# Reading a minibinder's interface with a YtxH domain-containing protein

The starting design is an 88-residue minibinder that sets two helices and a loop against a YtxH domain-containing protein from a Gemmatimonadales bacterium. Nothing here is measured: all structures and outcomes are computed.

Target sequence: MRSRGITFVGGVAFGAVAGWLLAQKRLVSHRRDLFSARPLRRLAALGFLAGQDGVETVRLLRDYLAWERQPVLRRRAETIVRRMEATLR

Starting design: GTEAMVEIPLELLLDSLLALAQGPSHYEPGDYAPKSLADIEEDTEVYLDALWWGSMAREGRTEADYRAVRRYVWESYERLKAAVAAAQ

Folding the sequences together gives this model.
């Protein structure tokens, strides 16, 4: 009876730790890609940064906008910055 | 929301497919133009991974929602690939 419950709890705990470690590795990878030569990689970084908050992220995205020329990526980054600035107020 | 997360990558996927088929004239100087379909597909997986971990999971979306987004993106990619091939 209890063995199924213990196995489930152990499995959930292991899955949560593994998920967290993978998320940390993903965070480093996607932040690195913000200035990638590959547009889809830059889009991925923007998508990841959109879920973050803070003045530092807004400053990073403004530096990015000073550099980025691709219209689609510019529009996406501008939308993210606008949303972040609204939430900081 | 979800439509914008899919529409924007599809526009870039089309640009990537055109760059592969016609050359990188659509790309900014210094951007990497894909050399193969595998390049485009790898970058698409990176985007989908970032979408899940950076946005969808944090917003409480389910894994089933993510699978639906993945399916839509990959099915759309196949249609874009066929459309670019037909235009050649």
């Amino acid at each position: 009876m209890r063995s199924r419950g213990i196995t489930f709890v152990g499995g959930v705990a292991f899955g949560a730790v593994a998920g967290w470690l993978l998320a940390q590795k993903r965070l480093v990878s996607h932040r690195r890609d913000l200035f990638s030569a590959r547009p889809l990689r830059r889009l991925a970084a923007l998508g990841f940064l959109a879920g973050q908050d803070g003045v530092e992220t807004v400053r990073l995205l403004r530096d990015y906008l000073a550099w980025e020329r691709q219209p689609v990526l510019r529009r996406r980054a501008e939308t993210i910055v606008r949303r972040m600035e609204a939430t900081l107020r | 929301g979800t439509e914008a997360m899919v529409e924007i990558p599809l526009e870039l996927l089309l640009d990537s497919l055109l760059a592969l088929a016609q050359g990188p004239s659509h790309y900014e100087p210094g951007d990497y133009a894909p050399k193969s379909l595998a390049d485009i597909e790898e970058d698409t997986e990176v985007y989908l991974d970032a979408l899940w971990w950076g946005s969808m999971a944090r917003e409480g979306r389910t894994e089933a929602d993510y699978r639906a987004v993945r399916r839509y993106v990959w099915e759309s990619y196949e249609r874009l690939k066929a459309a670019v091939a037909a235009a050649q």

On the binder's first helix, Ile8, Pro9 and Leu12 gather around target Leu43. The loop runs past target Ala37 to Pro39. The second helix places Tyr47 against target Leu43 and Ala44, and pairs acidic side chains with target Arg26, Arg38 and Arg41.

Each design mutates the current lead, initially the starting design, and is compared with it. Mutations carry forward only when the lead changes.

## The loop and second helix

How do leucine 13 to glutamate, aspartate 31 to glutamate and tyrosine 32 to methionine change binding?

Prediction: They erode it severely. In the lead, Leu13 grazes target Leu40, Asp31 forms a salt bridge with target Arg42, and Tyr32 lies against target Ala37 and Arg38. The variant has no reliable placement, and the three effects cannot be separated.

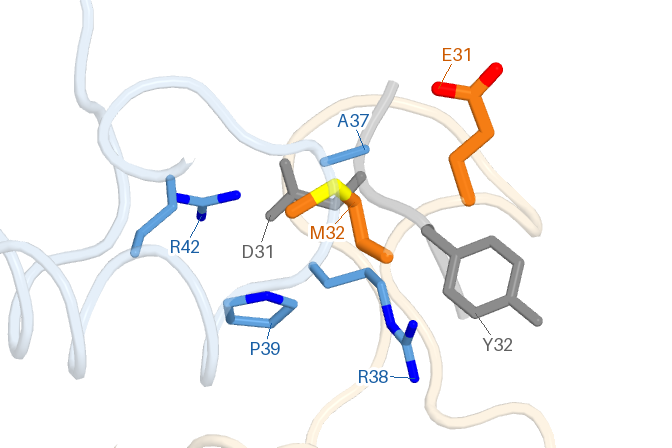
Tyrosine 32 to methionine and aspartate 31 to glutamate, old side chains gray and new orange, with target Ala37, Arg38, Pro39 and Arg42 in blue. These views use one predicted model apiece and draw its polar contacts as dashes; some don't hold up in repeat predictions, and the text doesn't count them.

Do glutamate 28 to lysine, aspartate 43 to glutamate and aspartate 49 to alanine give a stronger, weaker or unchanged binder?

Prediction: A weaker binder. Glu43 keeps the salt bridges to target Arg38 and Arg41, but position 28 leaves target Arg69 and position 49 loses its bridge to target Arg26. Removing negative charge near these arginines may be the cost.

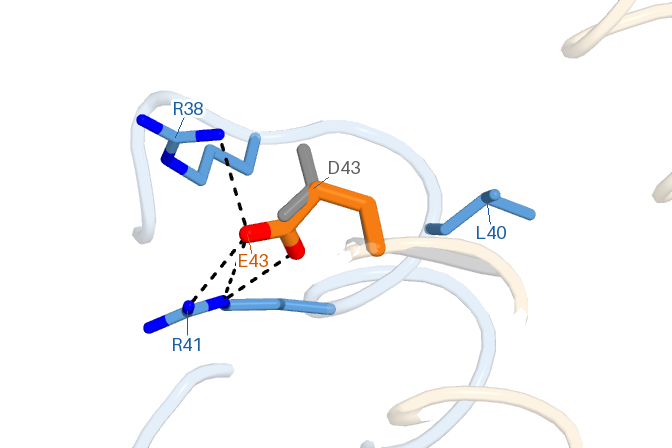
Aspartate 43 to glutamate beside target Arg38, Leu40 and Arg41, with the old binder overlaid on the new pose.

Does tyrosine 47 to serine make the binder stick better?

Prediction: No, binding is much worse. The ring covers target Leu43 and Ala44, and without it no convincing complex emerges. Serine is probably too small and polar for this patch.

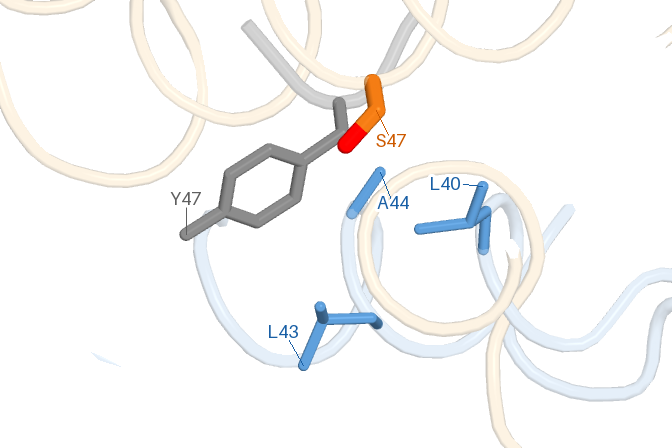
Tyrosine 47 to serine on the earlier pose, near target Leu40, Leu43 and Ala44.

What is the expected effect of glutamate 28 to isoleucine?

Prediction: Essentially none. Isoleucine still touches target Arg69 and also reaches Gln70, suggesting that this loop position does not need an acid.

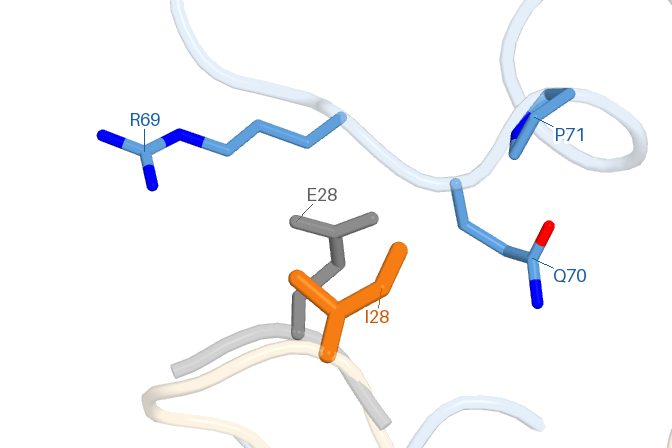
Glutamate 28 to isoleucine beside target Arg69, Gln70 and Pro71.

How does arginine 58 to isoleucine change binding?

Prediction: It erodes binding sharply. Arg58 donates a hydrogen bond to the backbone of target Gly51, and the variant cannot be placed with confidence. A short, branched hydrocarbon presumably lacks the reach or polarity needed here.

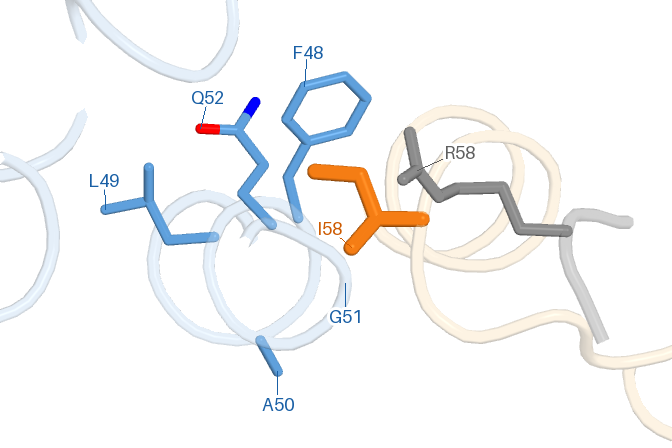
Arginine 58 to isoleucine on the earlier pose, near target Phe48 through Gln52.

Where do glutamate 11 to glutamine and aspartate 43 to lysine fall: stronger, weaker or unchanged?

Prediction: Far weaker, with no dependable pose. In the lead, Glu11 rests on target Val72 and Asp43 bridges target Arg38 and Arg41. Lysine would plausibly repel those arginines, though its effect is not isolated.

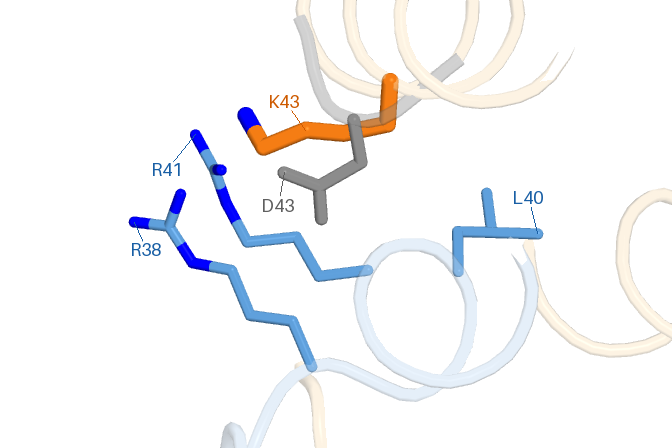
Aspartate 43 to lysine beside target Arg38, Leu40 and Arg41.

Do tyrosine 32 to isoleucine and valine 46 to lysine improve binding?

Prediction: No, it stays roughly where it is. Ile32 preserves the backbone hydrogen bond to target Ala37, which requires no ring. Lys46, like valine, leans on target Arg41, now with like charges close together. A new contact between binder Ala50 and target Phe48 may compensate.

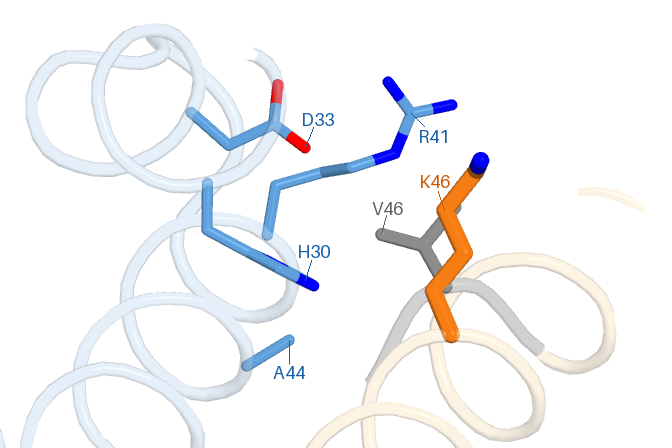
Valine 46 to lysine among target His30, Asp33, Arg41 and Ala44.

## Both helices and the surface around target Leu40

What effect should serine 16 to tryptophan have?

Prediction: It should greatly diminish binding. Ser16 only brushes target Leu40, and the variant finds no trustworthy fit. The bulky ring may crowd the interface or the binder's own fold.

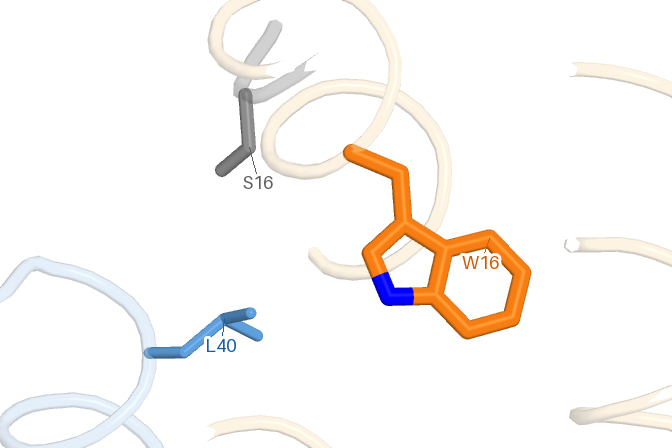
Serine 16 to tryptophan on the earlier pose, near target Leu40.

How does binding respond to aspartate 31 to lysine, tyrosine 32 to phenylalanine and alanine 50 to proline?

Prediction: It falls steeply, leaving the pose uncertain. Lysine reverses a charge paired with target Arg42, while proline may distort the helix where Ala50 meets target His30 and Ala44. Phenylalanine looks milder, but no single cause is established.

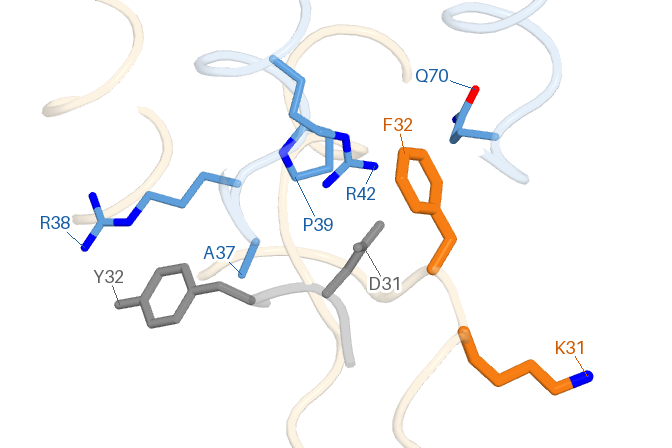
Tyrosine 32 to phenylalanine and aspartate 31 to lysine on the earlier pose, near target Ala37, Arg38, Pro39 and Arg42.

Is the binder stronger, weaker or unchanged with aspartate 43 to methionine, tryptophan 53 to lysine and arginine 58 to phenylalanine?

Prediction: Much weaker, without a credible pose. The mutations remove the acid facing target Arg38 and Arg41, replace the ring on target Arg26 with a like charge, and remove the hydrogen bond donor for target Gly51. Any could contribute.

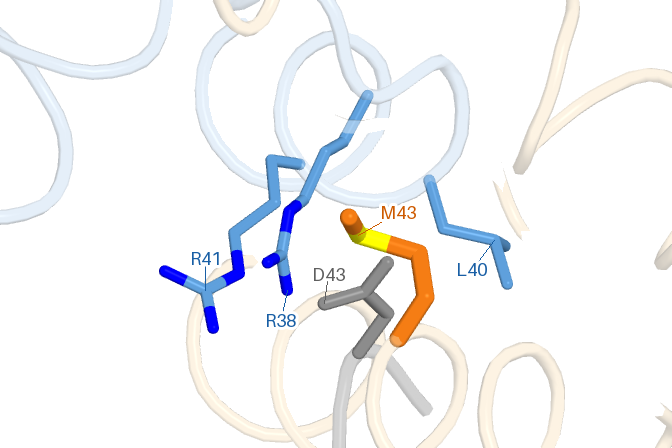
Aspartate 43 to methionine on the earlier pose, near target Arg38, Leu40 and Arg41.

Does serine 55 to glutamate help the binder hold on?

Prediction: Yes, binding improves. Serine hardly reaches target Gly47, whereas glutamate rests against it and forms a salt bridge with target Arg76. The added length and charge seem to outweigh lost loop contacts, including binder Asp31's bridge to target Arg42. This design becomes the current lead.

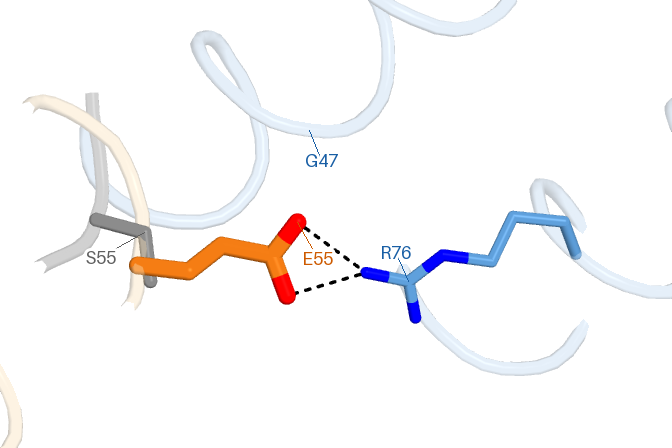
Serine 55 to glutamate with target Gly47 and Arg76.

What is expected from proline 9 to phenylalanine, tyrosine 27 to leucine and threonine 44 to isoleucine?

Prediction: Greatly enhanced binding. Where Pro9 touches target Leu43, Phe9 spans both Leu40 and Leu43. Binder Met5 also settles onto target Leu43, Gly47 and Arg76, while binder Leu12 and Leu13 ease off target Leu40. Neither Leu27 nor Ile44 holds a steady target contact. Better hydrophobic coverage by the first helix is a plausible reason, but the credit belongs to the set. All three enter the current lead.

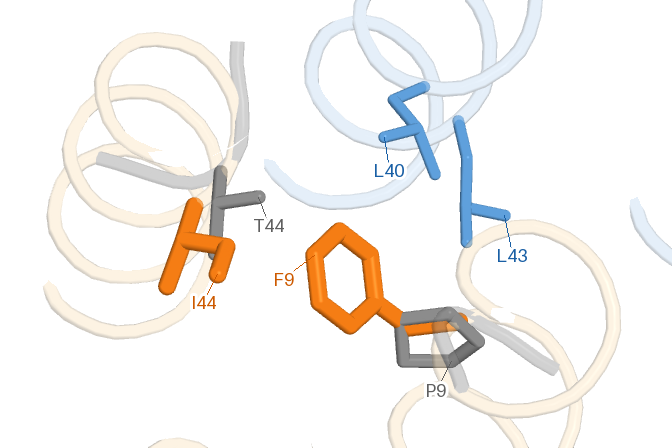
Proline 9 to phenylalanine and threonine 44 to isoleucine with target Leu40 and Leu43.

What do leucine 13 to methionine and valine 46 to tyrosine do to binding?

Prediction: They erode it. Position 13 skims target Leu40 either way. Tyr46 keeps valine's contact with target Arg41 and adds hydrogen bonds to target Ser29, His30 and Asp33. These richer contacts do not explain the decline.

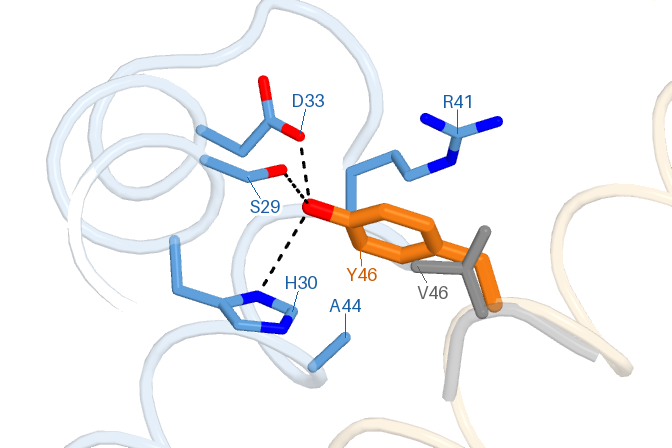
Valine 46 to tyrosine among target Ser29, His30, Asp33, Arg41 and Ala44.

## Helix positions beside the interface

Does glutamate 45 to leucine rank as stronger, weaker or unchanged?

Prediction: About unchanged. Neither side chain engages the target steadily, which probably makes this acid dispensable, although some loop contacts shift.

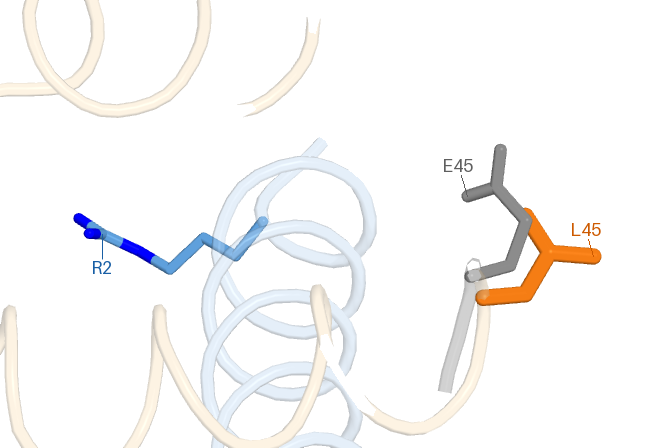
Glutamate 45 to leucine with target Arg2.

Does leucine 18 to lysine tighten binding?

Prediction: No, it stays much the same. Position 18 has no lasting target contact before or after, so the new charge apparently disturbs little.

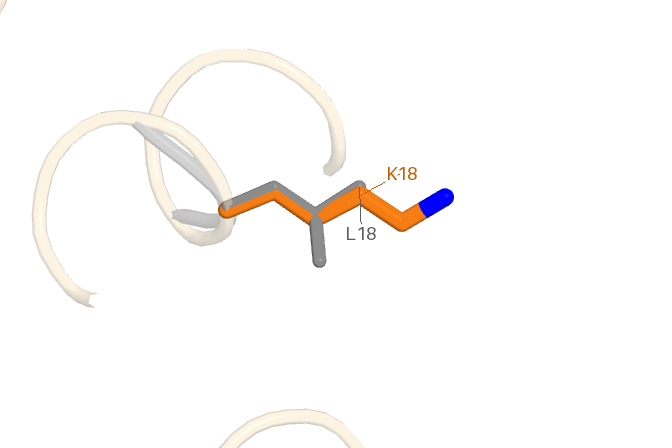
Leucine 18 to lysine, with no target residue close enough to draw.

## The second helix's contact face and the loop

What is the likely effect of aspartate 43 to serine?

Prediction: Greatly diminished binding. Serine still touches target Leu40 and hydrogen bonds to target Arg41, but the salt bridges to Arg38 and Arg41 disappear. This lone mutation suggests that a neutral polar group cannot replace the charge.

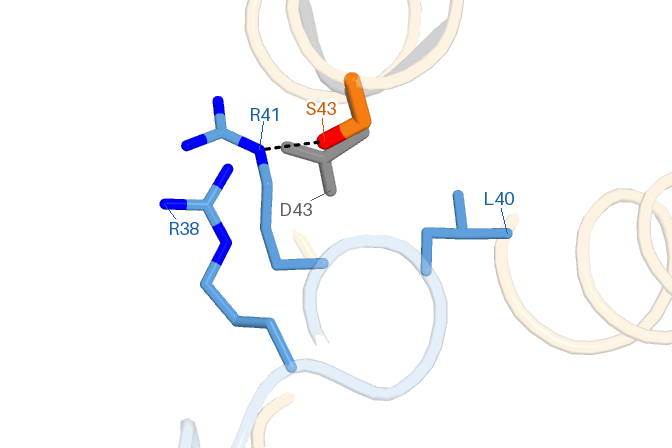
Aspartate 43 to serine beside target Arg38, Leu40 and Arg41.

How does tyrosine 47 to aspartate alter binding?

Prediction: It erodes binding severely, and no reliable pose remains. Like serine, aspartate removes the ring from target Leu43 and Ala44. It also brings a charge that is probably costly to bury there.

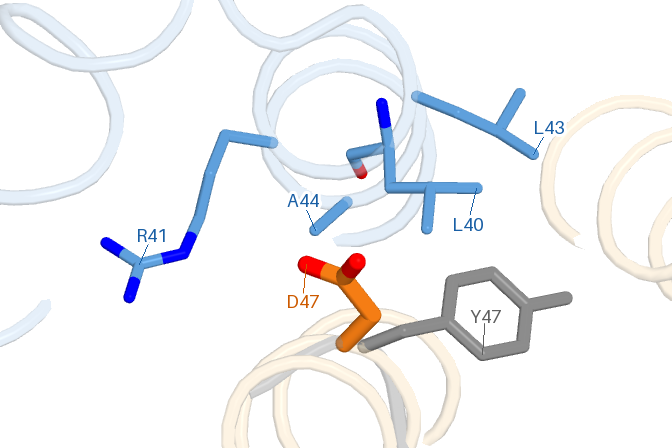
Tyrosine 47 to aspartate on the earlier pose, near target Leu40, Arg41, Leu43 and Ala44.

Do tyrosine 32 to glutamate and tyrosine 47 to phenylalanine make a stronger, weaker or unchanged binder?

Prediction: A stronger binder. Phe47 keeps a ring on target Leu43 and Ala44. Glu32 gives up target Pro39, stays against Ala37 and Arg38, and restores the backbone hydrogen bond to Ala37. Binder Asp31 regains its bridge to target Arg42. Either an acid near arginine or a less polar ring could help, and both join the current lead.

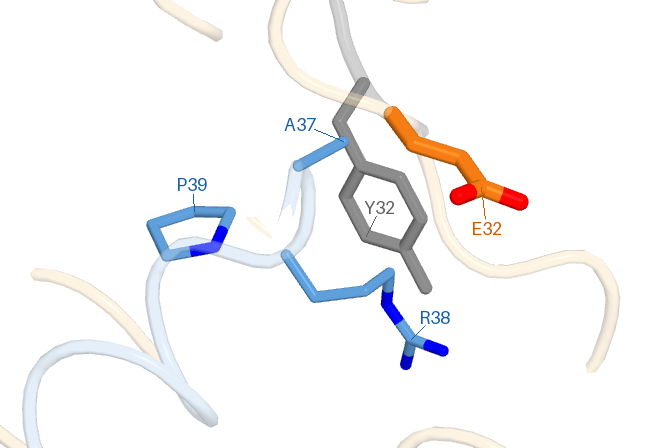
Tyrosine 32 to glutamate beside target Ala37, Arg38 and Pro39.

Does arginine 58 to lysine make the binder stick better?

Prediction: No, binding stays about level. In the current lead, Arg58 lies against target Gly51 and Arg83, despite the latter's like charge. Lysine does the same, suggesting that either long, basic side chain serves.

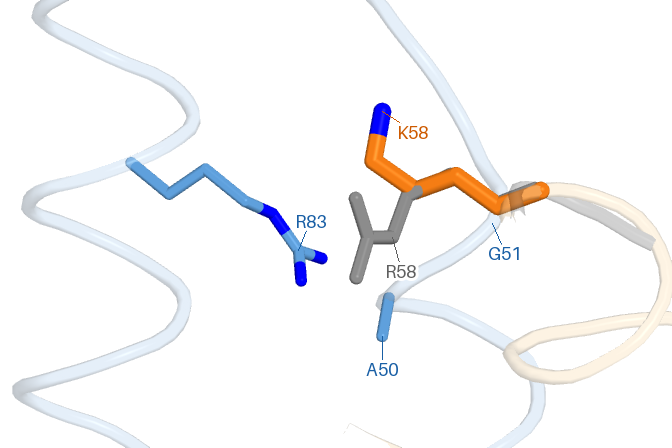
Arginine 58 to lysine near target Ala50, Gly51 and Arg83.

## The whole interface

The best design in the series is predicted to bind far better than the start. It carries proline 9 to phenylalanine, tyrosine 27 to leucine, tyrosine 32 to glutamate, threonine 44 to isoleucine, tyrosine 47 to phenylalanine and serine 55 to glutamate.

Final design: GTEAMVEIFLELLLDSLLALAQGPSHLEPGDEAPKSLADIEEDIEVFLDALWWGEMAREGRTEADYRAVRRYVWESYERLKAAVAAAQ

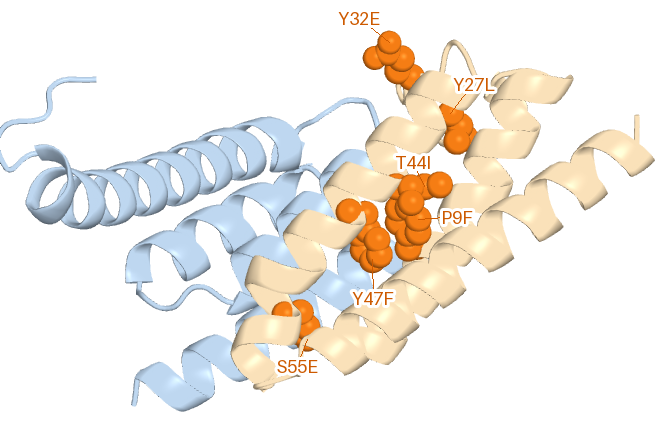
The final complex, with the target pale blue, the binder pale orange and side chains that differ from the start as orange spheres.

The predictions favor hydrophobic coverage of target Leu40, Leu43, Ala44 and Val72, shared among binder Met5, Ile8, Phe9, Leu12 and an aromatic ring at position 47.

Around that patch, they favor acids facing the target's arginines, most clearly binder Asp43 against target Arg38 and Arg41. Glutamate at binder position 55 also helps, though in the final complex it makes a backbone hydrogen bond to target Gly47 and its earlier salt bridge is not seen. Support for binder Asp31, Glu32 and Asp49 comes only from combined mutations. Binder position 58 does best with arginine or lysine, while positions 18, 28 and 45 each tolerate a change of character.

The predictions argue against removing the binder's charge at 43, or placing small polar residues at 47, isoleucine at 58 or tryptophan at 16. Extra contacts alone, as with binder Tyr46, do not ensure better predicted binding.